# Binder recognition of an acyl-CoA thioesterase

The target was an acyl-CoA thioesterase from Hyphomicrobiales.

Target sequence: MPDCAKTKASQKGRQLRPAPLPRAAYGFERRLTTRWADNDAYGHLNNALYYSFFDTTITAYLISRGLLQSDAGPMIFVVANDCAYFRDFSFPEDVESALAVAEIGRRSVTWRIGLFGTGEDEPRAQGRFVHVCVDRETRRSCEWPQEWREAFEAIRLRDG

Starting minibinder sequence: GVPHRVLYSKFEIIPDDGAYIIKETLLVEVNGKEYQLDLPERVLKADVPVTINQVFESDDGYVFSLTLSVDEFGRNVFELSVEKQ

The predicted pose of the binder on its target:
């Protein structure tokens, strides 16, 4: 009988988590409410919930810039994300989500998101999202249209 | 189970000839120590959720059991448990 796959859990001495960025480094903010059901009994609420927060914040920004129209313009595909967790949120705290653009590639963009409690300058969590620009008809990566590049430039990550 | 906390997660999706390669890493804290869990690369060829089970063992005797599943309400569920041998 084959066993379930077993993999080594490595004990690490080096830090994998990026250092936290302060609120002042970001250029767009959105307030998100939490729900009582957001607390996961399995202790892994953070990945799924935080992805939703990041996605909502990015989408809200793009829509505020007149982008993500239904059939016009490119699609965006997520190709990477990460999240570092520093302090928990709990219901009924609101989450103040702050967004910036760290890198603007020819066909990709890297977002940074910080999640803050009300009035806090240090993040409770922060994430990174990488999107690729995809042509709606060919389904291949393509260059960003100018209005997208202008939206990314408008909230370039500040050094704080 | 042994108390634990996820400190960091990283997820990458790499297109590969009509399929997707998924790479995933977790950093988990147990009793003040940090453990890196590197999932084997996975290939997804369909948009159907699949229950995925992985077991990780540390040199100091912890066993990490990870399940990725979809619950009865259609929500993605990430389950991690830790035991001491």
């Amino acid at each position: 009988m084959p066993d379930c796959a077993k993999t080594k859990a490595s004990q690490k001495g080096r830090q994998l988590r990026p250092a936290p960025l302060p609120r002042a480094a970001y250029g767009f903010e959105r307030r998100l409410t939490t729900r009582w059901a957001d607390n996961d009994a399995y202790g892994h609420l953070n990945n799924a919930l935080y992805y939703s927060f990041f996605d909502t914040t990015i989408t809200a920004y793009l829509i505020s810039r007149g982008l993500l129209q239904s059939d016009a313009g490119p699609m965006i595909f997520v190709v990477a994300n990460d999240c570092a967790y520093f302090r928990d949120f709990s219901f009924p705290e609101d989450v103040e989500s702050a967004l910036a653009v760290a890198e603007i590639g020819r066909r990709s963009v890297t977002w940074r998101i910080g999640l803050f409690g009300t009035g806090e300058d240090e993040p409770r969590a922060q994430g990174r999202f990488v999107h690729v620009c995809v042509d709606r008809e060919t389904r291949r990566s393509c260059e960003w249209p100018q209005e997208w590049r202008e939206a990314f430039e408008a909230i370039r990550l500040r050094d704080g | 189970g042994v108390p634990h906390r996820v400190l960091y997660s990283k997820f990458e999706i790499i297109p590969d000839d009509g399929a997707y390669i998924i790479k995933e890493t977790l950093l988990v804290e147990v009793n003040g120590k940090e453990y890196q869990l590197d999932l084997p690369e996975r290939v997804l060829k369909a948009d159907v959720p699949v229950t995925i089970n992985q077991v990780f063992e540390s040199d100091d005797g912890y066993v990490f059991s990870l399940t990725l599943s979809v619950d009865e309400f259609g929500r993605n569920v990430f389950e991690l448990s830790v035991e001491k041998q």

Every structure and binding outcome described here came from computation, and none from experiment.

## 1. Tyrosine 35 to histidine, phenylalanine 78 to leucine

The binder bearing these edits was predicted to perform like the starting design, which remained the template, the best design so far. Histidine kept the tyrosine's contact with target Gln11. Binder Phe78 had only grazed target Asn47, whereas leucine rested against target Leu45. Both smaller side chains found partners, with no net advantage.

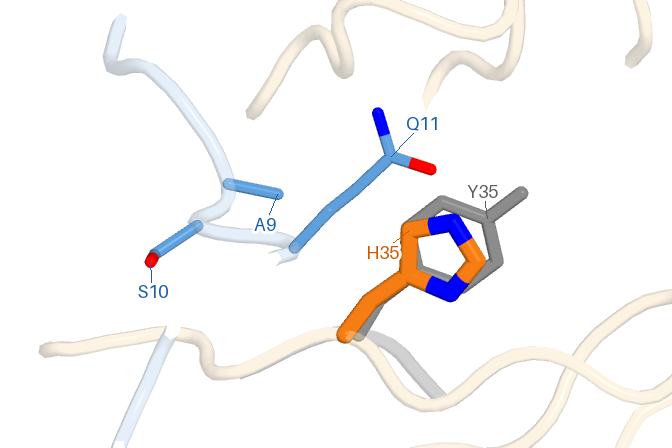
Tyrosine 35 to histidine, with the old side chain in gray, the new in orange, and target Ala9, Ser10 and Gln11 in blue. Throughout, dashed lines are the polar contacts of just the one model drawn; some don't hold up in repeat predictions, and the text doesn't count them.

## 2. Tyrosine 8 to methionine, glutamate 57 to glutamine

This variant was set against the template, and its computed binding was inferior. Methionine retained contact with target Arg17, Pro18 and Ala84 but lost Cys83 and Asp82, including a hydrogen bond to the latter. Glutamine preserved the backbone hydrogen bonds at position 57 but, being neutral, gave up the salt bridge to target Lys6. Either loss could have explained the decline.

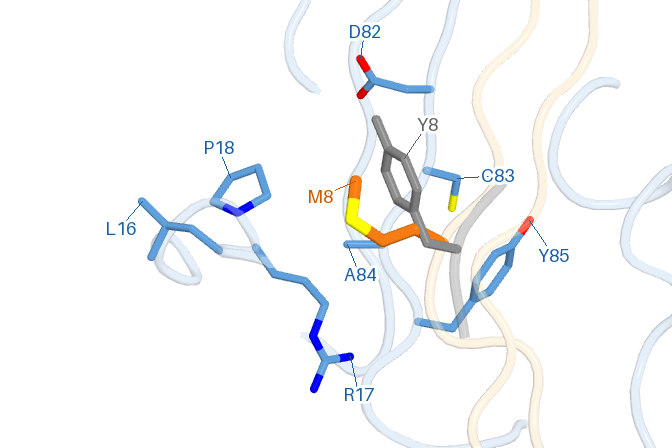
Tyrosine 8 to methionine, beside target Leu16 to Pro18 and Asp82 to Tyr85.

## 3. Valine 2 to threonine, glutamate 12 to tyrosine

If tested, this pair was expected to come out far ahead of the template. Binder Thr2 formed a backbone hydrogen bond to target Tyr42, where valine had made no lasting contact, and neighbouring binder Pro3 settled against the same residue. Binder Tyr12 lay against target Ala80, which glutamate had scarcely reached.

Removing a charge beside the nonpolar Val79 and Ala80 of the target may have helped, although the two edits were not separated. Binder Tyr8 lost its hydrogen bond to target Asp82, suggesting that this bond was dispensable. Both edits entered the template.

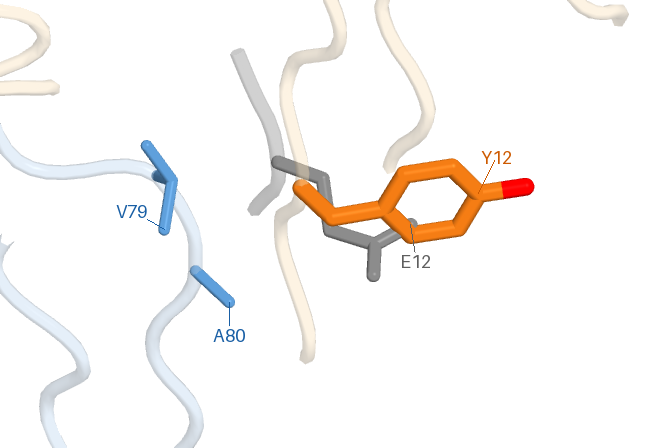
Glutamate 12 to tyrosine, beside target Val79 and Ala80.

## 4. Serine 65 to aspartate, valine 70 to isoleucine

The binder bearing these edits was modelled as engaging the target about as tightly as the template did. Neither position made lasting contact before or after. A salt bridge between binder Glu34 and target Arg14 disappeared without evident cost, and the template was kept.

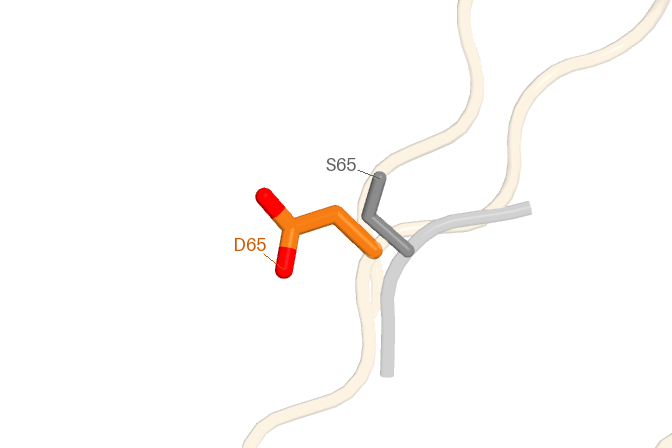
Serine 65 to aspartate, with no target residue near enough to be drawn.

## 5. Proline 40 to glutamate, valine 48 to isoleucine

Against the template, this variant won on predicted affinity. Binder Pro40 had only brushed target Thr7, and neither new residue held on to the target, so direct contacts did not explain the gain.

The binder's third strand did change partners. Its Gln36 moved its backbone pairing from target Ser10 to Lys8, and its Tyr35 and Leu37 met target Thr7. Proline lacks an amide hydrogen and restricts the backbone, so its removal may have let the strand settle differently, though a contribution from isoleucine could not be excluded. Both edits were carried forward.

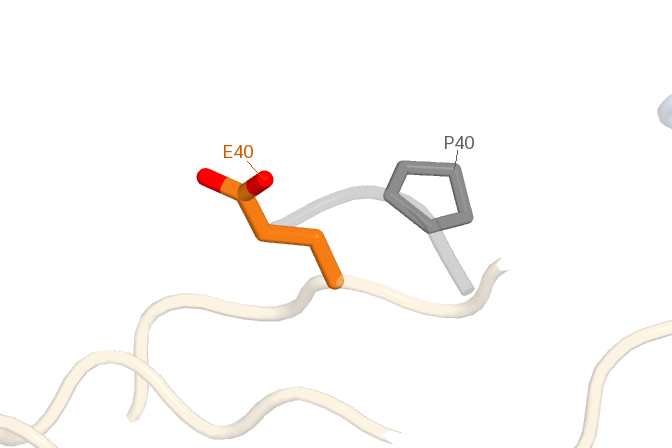
Proline 40 to glutamate, with the old binder overlaid on the new pose and no target residue within drawing range.

## 6. Phenylalanine 11 to glutamate, valine 77 to alanine

With these edits introduced, predicted affinity fell below that of the template. Binder Phe11 had leaned on target Asn81 and paired with its backbone, and glutamate did neither. Alanine largely surrendered the valine's contact with target Ala48, and the binder moved on the target. Both edits removed nonpolar surface that had probably helped to seat it.

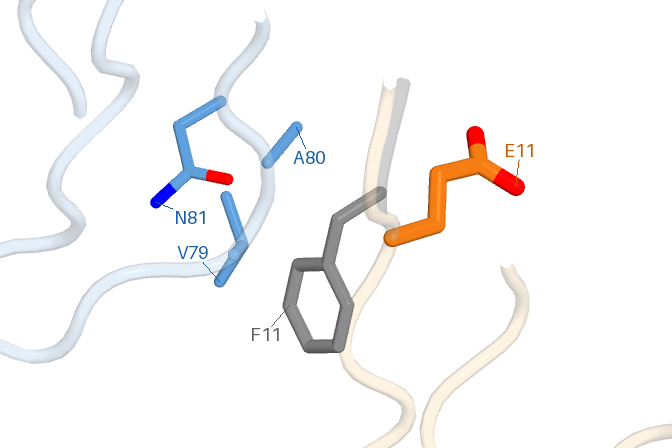
Phenylalanine 11 to glutamate, near target Val79, Ala80 and Asn81.

## 7. Threonine 2 to leucine, valine 55 to tyrosine

The binder bearing this pair performed like the template in the calculations, and was not retained. Leucine, like threonine in the template, only skimmed target Tyr42. Binder Val55 had touched target Cys4 and paired with the backbone of Ala5, whereas tyrosine lay against target Lys6. This region appeared to accept more than one arrangement.

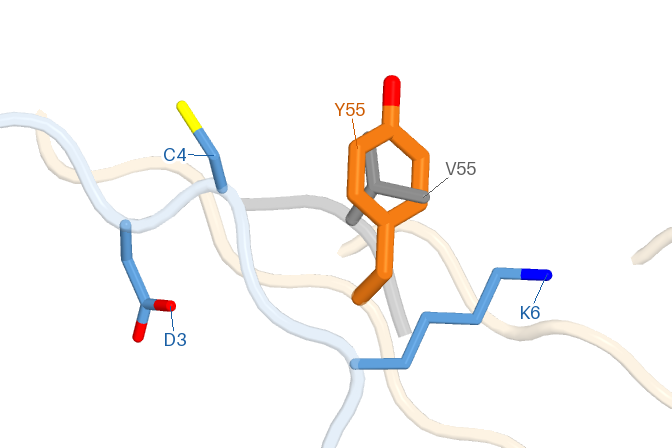
Valine 55 to tyrosine, near target Asp3, Cys4 and Lys6.

## 8. Lysine 45 to aspartate, arginine 75 to lysine

When this variant was compared with the template, its predicted binding was indistinguishable. Binder position 45 stayed clear of the target with either charge. Binder Lys75 formed a salt bridge with target Asp55, which arginine had hardly reached, but third-strand contacts with target Thr7 and Lys8 lapsed. Gain and loss may have cancelled, and the template stood.

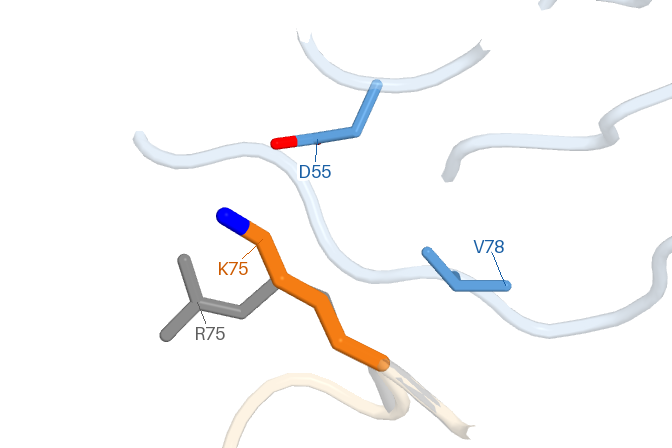
Arginine 75 to lysine, near target Asp55 and Val78.

## 9. Tyrosine 8 to leucine, glutamate 34 to tyrosine

In a test, these edits would be expected to leave the binder far behind the template. Binder Tyr8 had spanned target Leu16, Arg17 and Asp82 to Ala84, whereas leucine reached only Ala84. Binder Tyr34 gained backbone pairing with target Ser10 and contact with Gln11 and Gly13, evidently without compensating. Together with step 2, this suggested that the site favored a broad aromatic ring over an aliphatic chain, although neither step changed position 8 alone.

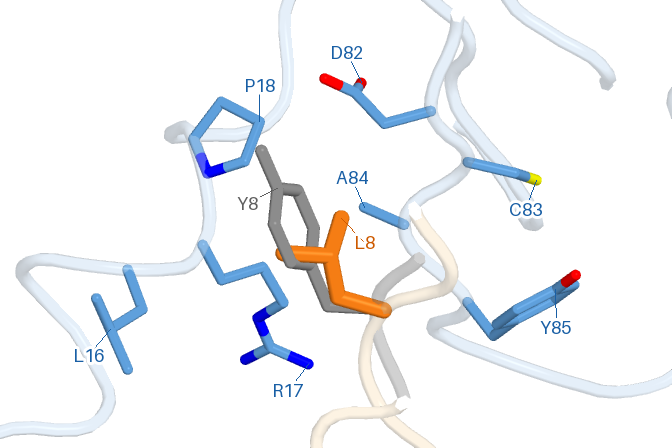
Tyrosine 8 to leucine, beside target Leu16 to Pro18 and Asp82 to Tyr85.

## 10. Valine 6 to phenylalanine, leucine 7 to aspartate

The binder bearing these edits was predicted to engage the target far less tightly than the template did. Binder Val6 had nestled against target Asn47 and Tyr85, while binder Leu7 touched target Arg17 and paired with the Tyr85 backbone. The variant could not be placed reliably, so its contacts were unknown. Phenylalanine may have been too bulky, and aspartate, a poor strand former, may have disturbed the pairing despite the nearby positive charge.

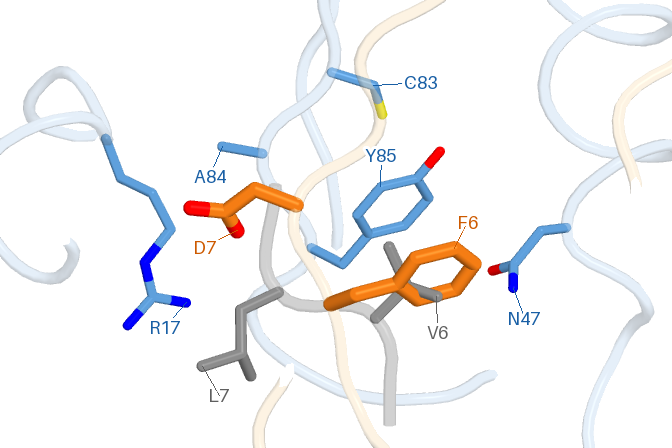
Valine 6 to phenylalanine and leucine 7 to aspartate, overlaid on the earlier design's pose near target Arg17, Asn47 and Cys83 to Tyr85.

## 11. Aspartate 59 to serine, phenylalanine 64 to tyrosine

Against the template, this variant tied on computed affinity. Serine lost the aspartate's faint contact with target Lys6, and tyrosine lost the phenylalanine's contact with target Thr7. The salt bridge from binder Asp38 to target Lys8 also vanished. These interactions apparently contributed little, and the template was unchanged.

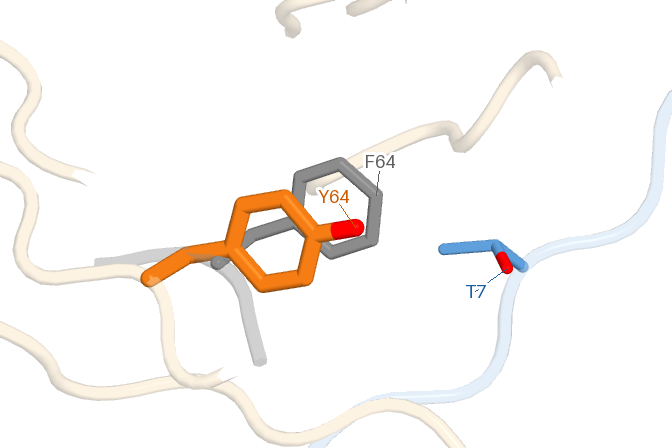
Phenylalanine 64 to tyrosine, near target Thr7.

## 12. Glutamate 57 to threonine, serine 58 to tyrosine

With this pair introduced, modelled affinity held steady, and the template was kept. Binder Glu57 had touched target Cys4 and paired with the backbone at Ala5 and Thr7, and binder Ser58 had also met Thr7. Neither replacement maintained a contact. Even backbone hydrogen bonds seemed to count for little along the target's N-terminal segment.

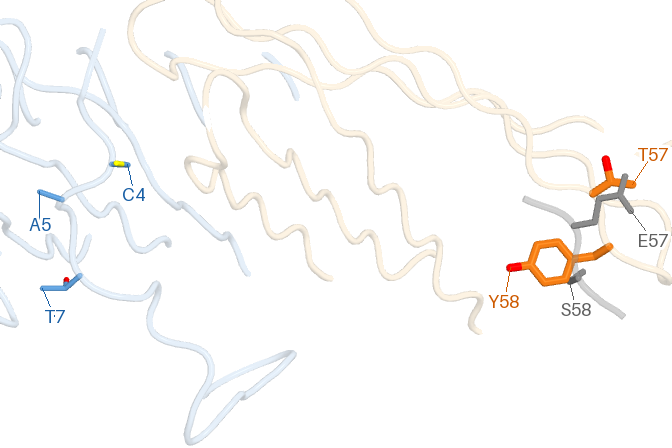
Glutamate 57 to threonine and serine 58 to tyrosine, near target Cys4, Ala5 and Thr7.

## 13. Phenylalanine 11 to serine, phenylalanine 56 to serine

The binder bearing both serines was predicted to underperform the template by a wide margin. Binder Ser11 kept the backbone bond to target Asn81 but lost the packing against it, and binder Ser56 let go of target Ala5. The binder repositioned, and its Ile13 left target Phe77. As in step 6, the ring at position 11 seemed to matter for seating, though losing either phenylalanine could also have loosened the binder's own fold.

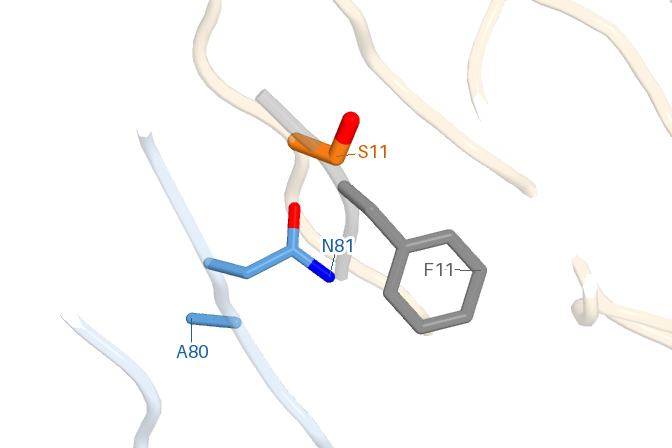
Phenylalanine 11 to serine, near target Ala80 and Asn81.

## 14. Arginine 5 to glycine, tyrosine 12 to threonine

Set against the template, this variant showed much the same predicted binding and was not adopted. Glycine gave up only glancing contacts with target Phe86 and Asp88. Threonine scarcely reached target Ala80, on which tyrosine had rested. The gain in step 3 therefore seemed not to require the ring, and may have owed more to removing glutamate or to the edit at position 2.

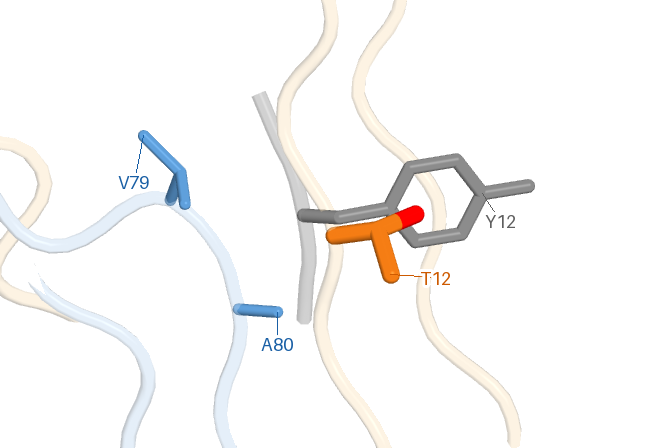
Tyrosine 12 to threonine, beside target Val79 and Ala80.

## 15. Leucine 7 to tyrosine, asparagine 76 to threonine

If tested, this pair was expected to finish far behind the template. Tyrosine preserved the leucine's contact with target Arg17 and its backbone bond to Tyr85. Threonine, whose polar group has a shorter reach, lost the asparagine's hydrogen bond to target Asn81, and the binder's third strand slipped back to its earlier partners. The missing bond was a plausible cause, but a penalty for bulk at position 7 remained possible.

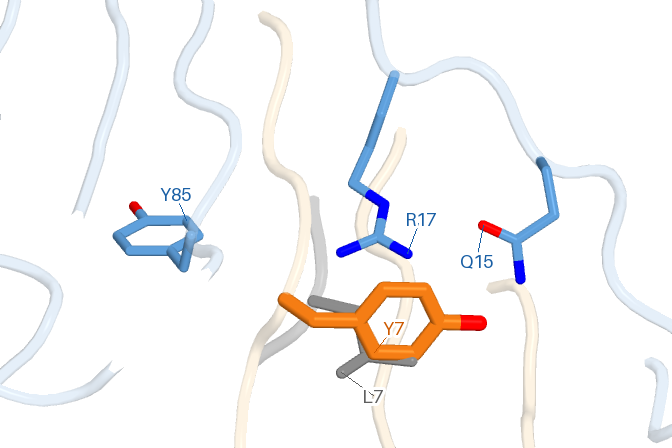
Leucine 7 to tyrosine, near target Gln15, Arg17 and Tyr85.

## 16. Leucine 27 to tyrosine, phenylalanine 78 to glycine

In the model, the binder bearing these edits engaged the target much less tightly than the template did. Tyrosine reached target Gln15, where leucine had only grazed Gly13 and Arg14. Glycine exchanged the phenylalanine's contact with target Asn47 for a backbone bond to Leu45. The binder sat differently, and its Val6, Ser9 and Ile13 parted from target Asn47, Tyr51 and Phe77, respectively. Since leucine had been tolerated in step 1, position 78 probably needed hydrophobic bulk, though not necessarily a ring.

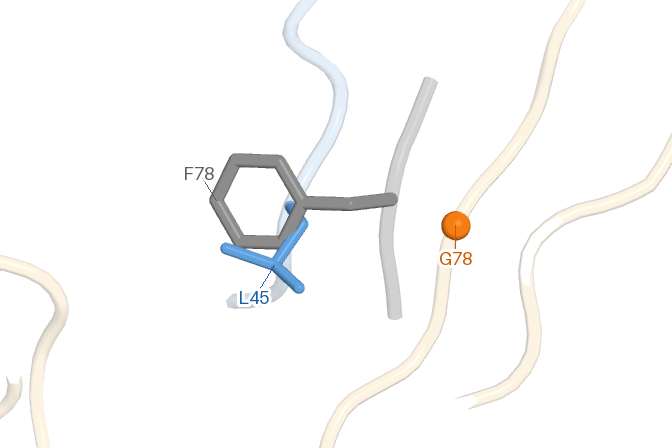
Phenylalanine 78 to glycine near target Leu45, with the old binder overlaid on the new pose.

## 17. Serine 9 to phenylalanine, glutamate 72 to isoleucine

Against the template, this variant lost on predicted affinity. Phenylalanine kept the backbone bond to target Cys83 and spread over Asn81 to Cys83 and Tyr85, but forfeited the serine's hydrogen bonds to target Tyr51 and Tyr85. Binder position 72 remained at the fringe of target Phe77. Broader contact apparently did not replace a well-placed hydroxyl.

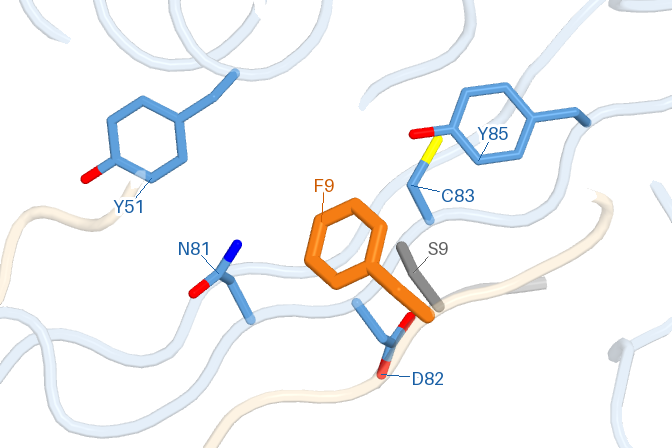
Serine 9 to phenylalanine, among target Tyr51, Asn81 to Cys83 and Tyr85.

## What the target wanted from a binder

The best design came from step 5 and was predicted to bind far better than the starting design, with a confidently modelled interface. It combined valine 2 to threonine, glutamate 12 to tyrosine, proline 40 to glutamate and valine 48 to isoleucine.

Final sequence: GTPHRVLYSKFYIIPDDGAYIIKETLLVEVNGKEYQLDLEERVLKADIPVTINQVFESDDGYVFSLTLSVDEFGRNVFELSVEKQ

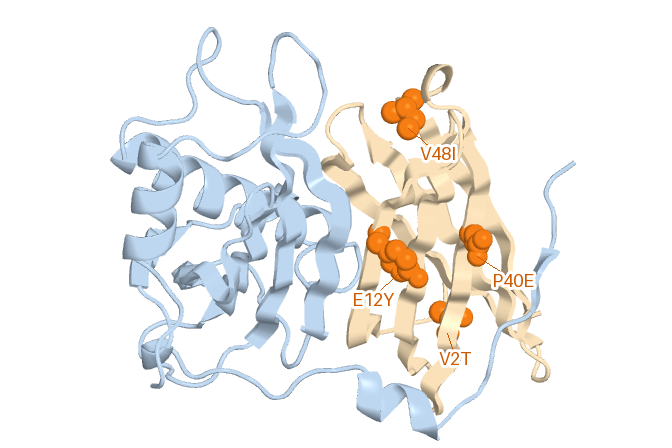
The final complex, with the target in pale blue, the binder in pale orange and side chains that differ from the start as orange spheres.

Because edits came in pairs, preferences at single positions remained inferences. The predictions favored a first binder strand paired with the target's Val79 to Tyr85 strand through the backbones of binder residues 7, 9, 11 and 13. Along it, they favored moderately sized aliphatic side chains at 6 and 7, aromatic rings at 8 and 11, a small hydrogen-bonding side chain at 9 and an uncharged residue at 12. Support appeared to come from binder Asn76, bonded to target Asn81, and from hydrophobic binder residues at 77 and 78, near target Ala48 and Asn47.

Contacts with the target's N-terminal segment were largely exchangeable, although the favored design lacked proline at binder position 40, and an added salt bridge to target Asp55 brought no net gain. The predictions disfavored variants that put large rings at binder positions 6, 7 or 9, placed acids at 7 or 11, removed the rings at 8 or 11, or pared back the side chains at 76 to 78.